Biochemist: The target is a Dabb family protein from Actinomycetota: MLNHVVLLSFKESTTEEVIADITTSLTALAPKIPTVRNFSVNADLGLAEGNSQMIIMAEFDDLAGYELYRDHPAHQLVIKEKIMAELSHRAAVQYSS

The starting binder is a nanobody: QVQLQESGGGLVQAGGSLRLSCTTSGFTSSIKAVSWFRQAPGEEREFVGAIILSSGSTDYADSVKGRFTISRDNAKNTFYLQMNSLKTEDTAVYYCAASSDYYYQLPDGNDYWGQGTQVTVSS

Structure prediction before any mutation:
Amino acid sequence: MLNHVVLLSFKESTTEEVIADITTSLTALAPKIPTVRNFSVNADLGLAEGNSQMIIMAEFDDLAGYELYRDHPAHQLVIKEKIMAELSHRAAVQYSS
Amino acid sequence: QVQLQESGGGLVQAGGSLRLSCTTSGFTSSIKAVSWFRQAPGEEREFVGAIILSSGSTDYADSVKGRFTISRDNAKNTFYLQMNSLKTEDTAVYYCAASSDYYYQLPDGNDYWGQGTQVTVSS
């Protein structure tokens, strides 16, 4: 099982409505990409200053499944049209389970 | 080893044109995009444009859209930035960079960088 975890932080100008739209758009990717096993997008609870604002978690059977997700045109479009202009920071990790 | 080298910078009059080259080596299939950034003195690096390697699709900052064009020559492992209708505000050090994902508009989304080439646009 390959796990993919992403933390996103947004610019000060980014509103909660925009963050919610990004969440909806990312969540809508899962049914379009058949190699995604499990997928979740959640907002940070705000329990500490300096936290990232959004977490994305995805599972795949193998590297090929992750690569199809990474490269998928629908995923690329969400990044380009909705995320990039709002984003201040991104961190990511992949691990085996 | 992934390497990028810019060339073609120089002095040009406003309204003129210049073509930058980014010669690459050691690219693996993990490289997804090649991007151009620029940095004027006292400012942060600014995204200029990018080309997605799998599709050839290009993406440009609004400030350069319609004036700058990215192309590639696979036989030469070279990417070009054609800059037309240059303005004095285009004066900067220009960098090419490579990313292993699609977050290429962020400076930190690029894994490999060239050393930069100076472009100076005089009035």

How does it sit?

Structural biologist: Every structure and binding effect here is computed, with nothing measured. Numbering is sequential along each chain. The binder leans on CDR3: Y103, Q105 and L106 cover a hydrophobic target patch of I79, M84 and L87, while D101 forms a salt bridge with target R90. Y102 lies against target R70, D71 and Q76, hydrogen-bonding to D71. In CDR1, K32 pairs with target D71, near the like-charged R70.

Biochemist: With that as the reference, what does D101E/Y102N/Y103W/L106F do?

Structural biologist: The modelled interaction gets far weaker. Asparagine removes the ring beside target R70, and larger aromatics may crowd target L87, but no reliable pose emerges to check this.

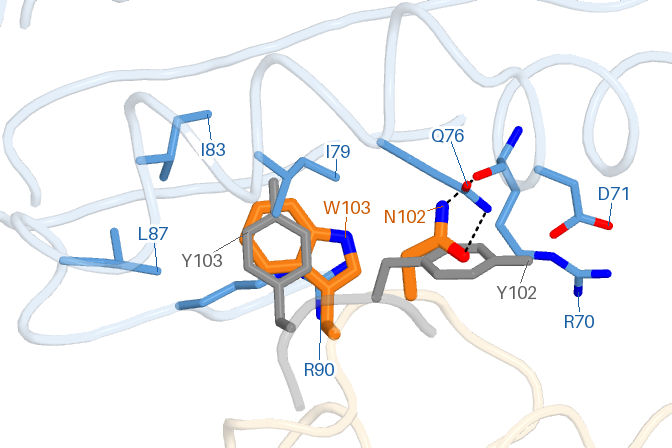
Y103W and Y102N near target R70, D71 and L87, with old side chains gray, new ones orange and target residues blue. Only one of the repeated predictions is pictured each time, with dashes for its possible hydrogen bonds; only those that persist from model to model count as bonds in the text.

Biochemist: And S55G/D101E/Y103P/N110S?

Structural biologist: It is predicted to bind far more weakly, and its placement is uncertain. Binder S55 and N110 have no steady contacts to lose. Proline is the likelier problem, removing the ring on the hydrophobic patch and constraining the backbone.

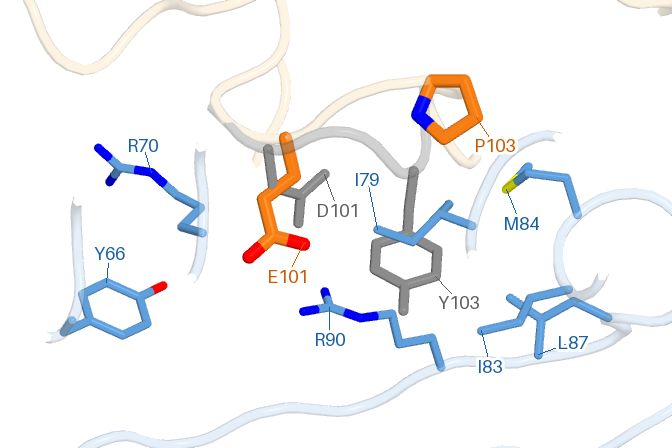
Y103P and D101E, overlaid on the reference pose, near target I79, M84 and R90.

Biochemist: What about D108E/G109V?

Structural biologist: The modelled interaction gets much stronger, making this the reference. Neither CDR3 position has a steady contact beforehand. Now E108 hydrogen-bonds to target H89 and the R90 backbone, plausibly through its extra reach, and V109 grazes R90. Binder T58 and D59 in CDR2 also engage target K80, and Y104 meets target M84.

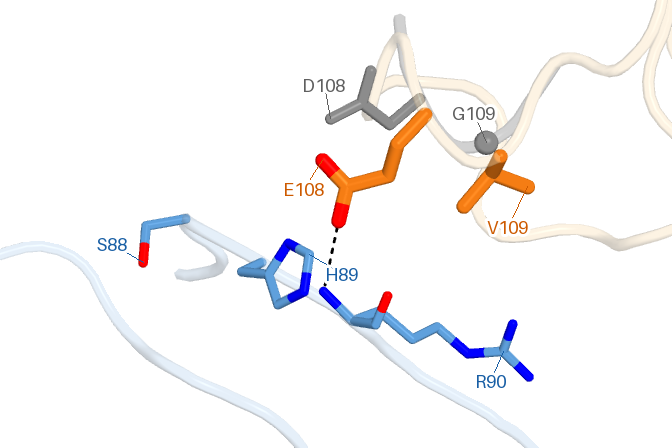
D108E and G109V beside target S88, H89 and R90.

Biochemist: How does I52T/Y102S/Y103V/Q105Y compare?

Structural biologist: Predicted binding is far weaker, with no dependable pose. Small side chains probably cannot fill the space of two tyrosines spanning target R70 to L87, though the changes beside target Q76 and M84 may contribute.

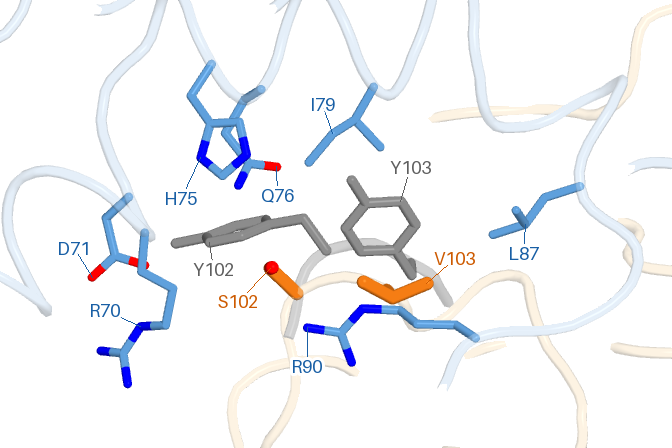
Y103V and Y102S near target R70, I79 and L87.

Biochemist: And Y102H/Q105L/E108D/V109G?

Structural biologist: The modelled interaction weakens sharply. This undoes both retained changes and alters the residues touching target D71 and M84. The binder cannot be placed reliably, so the cause stays open.

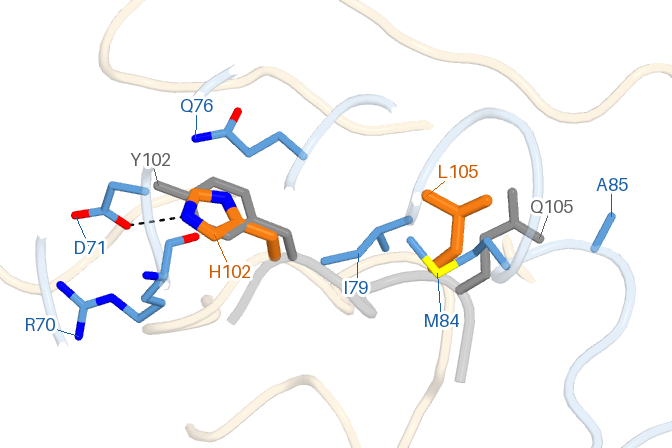
Y102H and Q105L near target D71, Q76 and M84.

Biochemist: What happens with I52V/D101W/Y102F/V109I?

Structural biologist: It is expected to bind much more weakly. Its pose is unresolved, but tryptophan cannot keep the salt bridge to target R90, and phenylalanine lacks a hydroxyl to offer target D71.

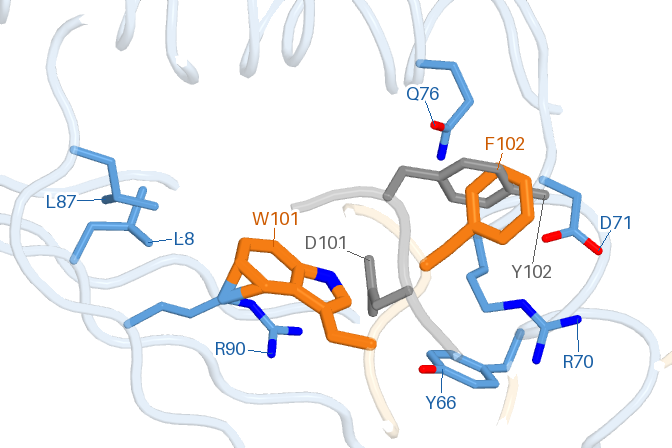
Y102F and D101W near target R70, D71 and R90.

Biochemist: And D101E/Y102F/L106F/E108D?

Structural biologist: Far weaker in the model, again without a trustworthy pose. Each change is conservative, but three affect residues touching target R90, so small mismatches may add up.

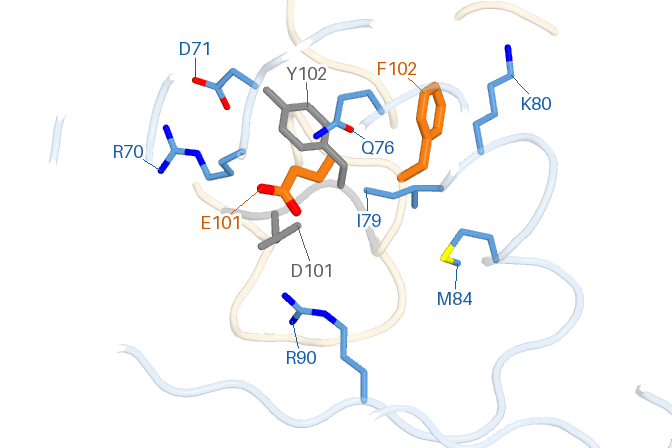
Y102F and D101E near target D71, Q76 and R90.

Biochemist: What does Y103W/L106F give?

Structural biologist: A much weaker modelled interaction, with no settled placement. Both original residues rest against target L87 and R90. That shared space may not accept more bulk, though either change could be responsible.

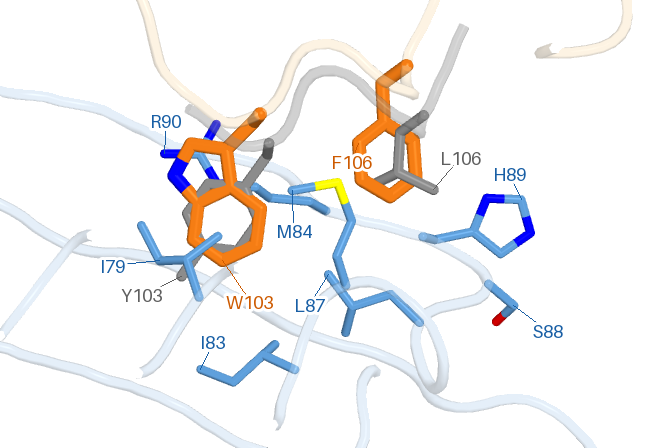
Y103W and L106F around target L87, H89 and R90.

Biochemist: How about D101E/Y102F/Q105G/V109E?

Structural biologist: It is predicted to bind far more weakly. E101 keeps the bridge to target R90, and E109 now lies against that arginine while binder L106 loses it. F102 loses target R70 and the D71 hydrogen bond, and G105 only brushes target M84. Thinner packing is a plausible cause.

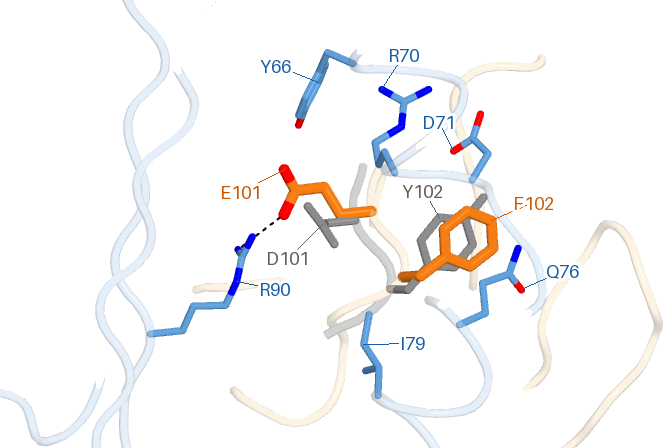
Y102F and D101E beside target R70, D71 and R90.

Biochemist: And V34L/D101E/Q105F/E108D?

Structural biologist: The modelled interaction gets stronger, and this becomes the reference. Where glutamine touches only target M84, F105 covers I79, M84 and L87, a good match for a nonpolar ring. E101 keeps its bridge, L34 makes no steady contact, and binder D59 gains a salt bridge to target K80 and contact with M84. These gains apparently outweigh losing the hydrogen bonds from binder positions 108 and 102, along with Y104's contact.

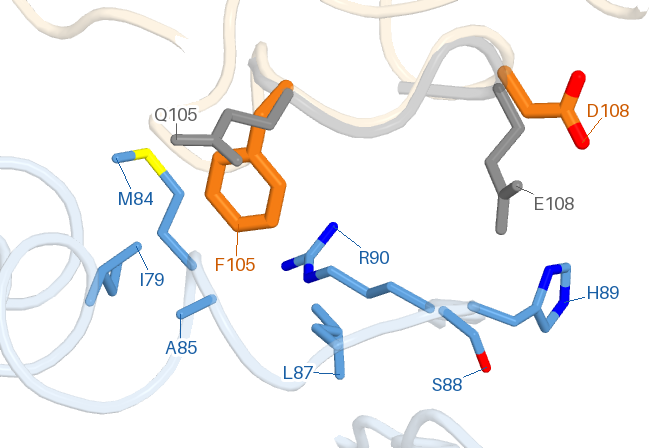
Q105F and E108D near target I79, M84, L87 and H89.

Biochemist: What does K32A/Y102L/F105W/L106I do?

Structural biologist: Predicted binding gets weaker. A32 touches target R70 but gives up the D71 salt bridge, and L102 trades target D71 for I79. W105 covers the same patch, while I106 loses target H89 and R90. Binder S29 and S30 gain hydrogen bonds, perhaps too little to offset T58 and D59 losing their polar links to target K80.

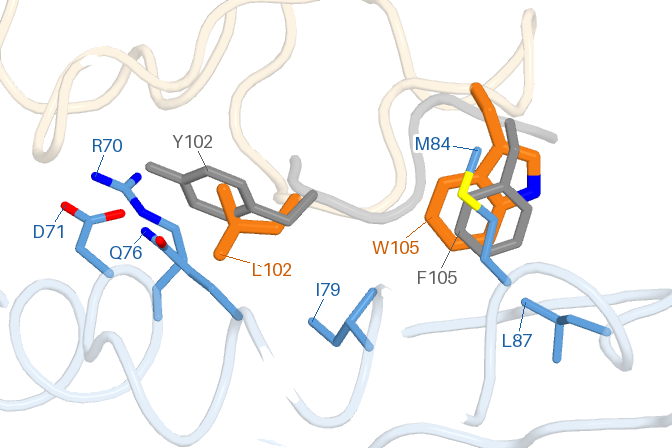
Y102L and F105W near target R70, I79 and M84.

Biochemist: And I52H/Y102E?

Structural biologist: The modelled interaction gets far weaker. E102 replaces a packed ring with a negative charge beside target D71, which probably repels it. H52 loses a light touch on target Q76, and the binder's E101 bridge and T58 hydrogen bond disappear.

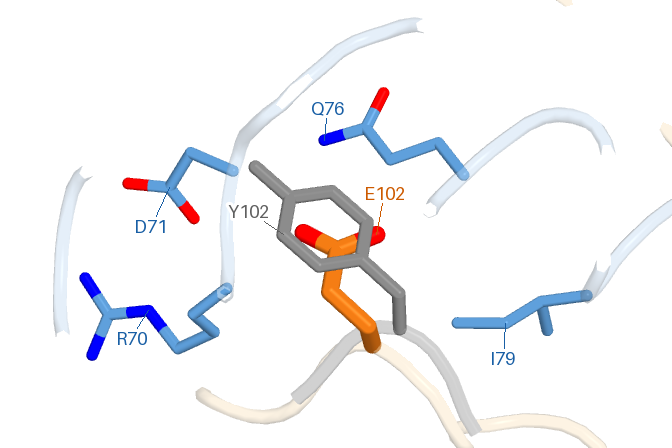
Y102E among target R70, D71, Q76 and I79.

Biochemist: How does S55D/S100T/F105W/D108E fare?

Structural biologist: It is predicted to bind more weakly. E108 reaches target H89 and the R90 backbone, and the other changes leave their own contacts as they are. However, binder S57 and T58 lose hydrogen bonds to target K80. Both rounds with W105 loosen that region, although neither isolates tryptophan.

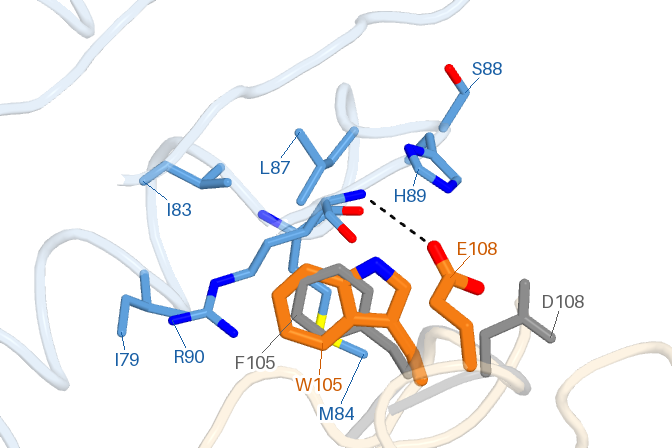
F105W and D108E near target M84, H89 and R90.

Biochemist: What about S100R/Y102I/Y103I/F105M?

Structural biologist: Modelled binding is much weaker, and no credible pose remains. Losing three interface rings probably strips away packing, while R100 may be repelled by target R70.

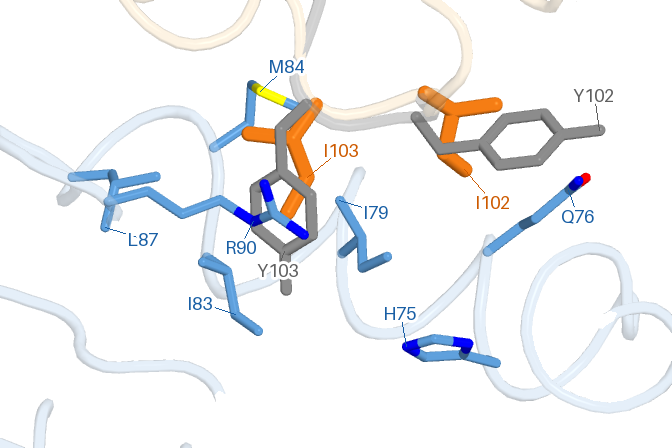
Y103I and Y102I near target Q76, I79 and L87.

Biochemist: And K32D/D108Y?

Structural biologist: The predicted interaction gets far weaker. Y108 gains contact with target H89 and R90, but D32 turns the salt bridge with target D71 into a like-charge encounter, the likelier cost. Binder T58, Y102 and L106 also lose contacts.

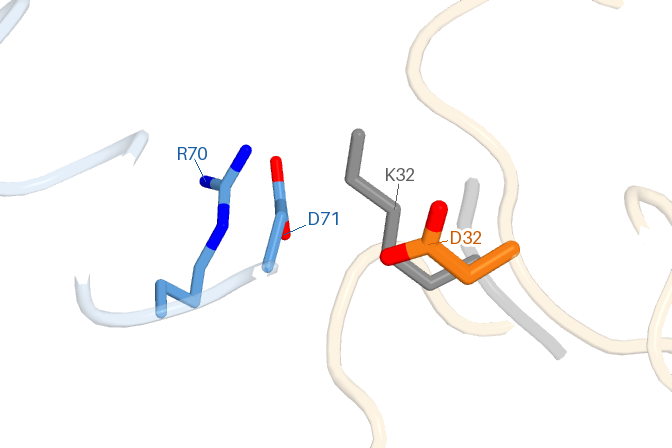
K32D beside target R70 and D71.

Biochemist: What happens with I52V/S100Q/E101D/D108E?

Structural biologist: It is predicted to bind more tightly and becomes the reference. E108 regains hydrogen bonds to target H89 and the R90 backbone, while D101 keeps the R90 bridge and adds contact with target R70. V52 and Q100 still only graze the target, and binder Y104 returns to target M84. The acidic swaps seem the likeliest contributors, though neither is tested alone.

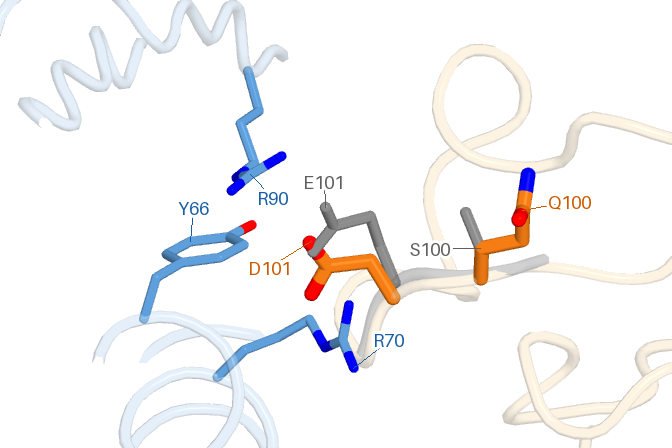
E101D and S100Q near target Y66, R70 and R90.

Biochemist: Which design ranks highest overall?

Structural biologist: That one, predicted to bind far more tightly than the start and with a confidently modelled interface. It carries V34L/I52V/S100Q/Q105F/D108E/G109V: QVQLQESGGGLVQAGGSLRLSCTTSGFTSSIKALSWFRQAPGEEREFVGAIVLSSGSTDYADSVKGRFTISRDNAKNTFYLQMNSLKTEDTAVYYCAASQDYYYFLPEVNDYWGQGTQVTVSS

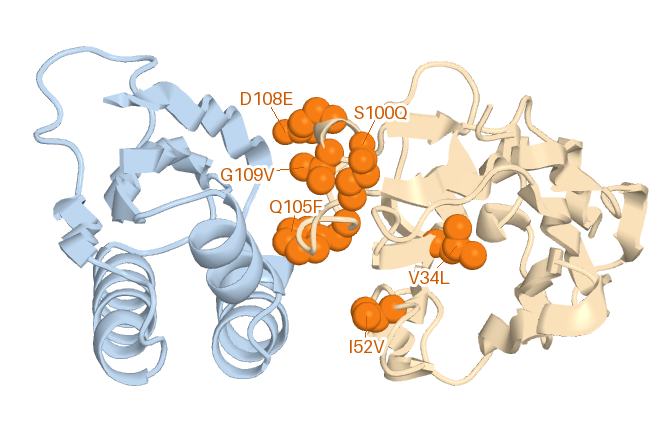
The final complex, with the target pale blue, the binder pale orange and side chains differing from the start as orange spheres.

Biochemist: So what does this target want from a binder?

Structural biologist: The predictions favor a CDR3 that covers target I79, M84 and L87 with Y103, Y104, F105 and L106, and lays Y102 across target R70, D71 and Q76. Around that core they favor polar partners: K32 for target D71, an acid at 101 for target R90, and S57, T58 and D59 for target K80. Glutamate at 108 reaches target H89 where aspartate does not, though that alone does not decide a round.

They disfavor acids at binder positions 32 and 102, beside target D71. Every variant replacing Y102, Y103 or L106, or enlarging F105 to tryptophan, is also predicted to bind more weakly. Since changes always come in groups, each of these preferences is an inference.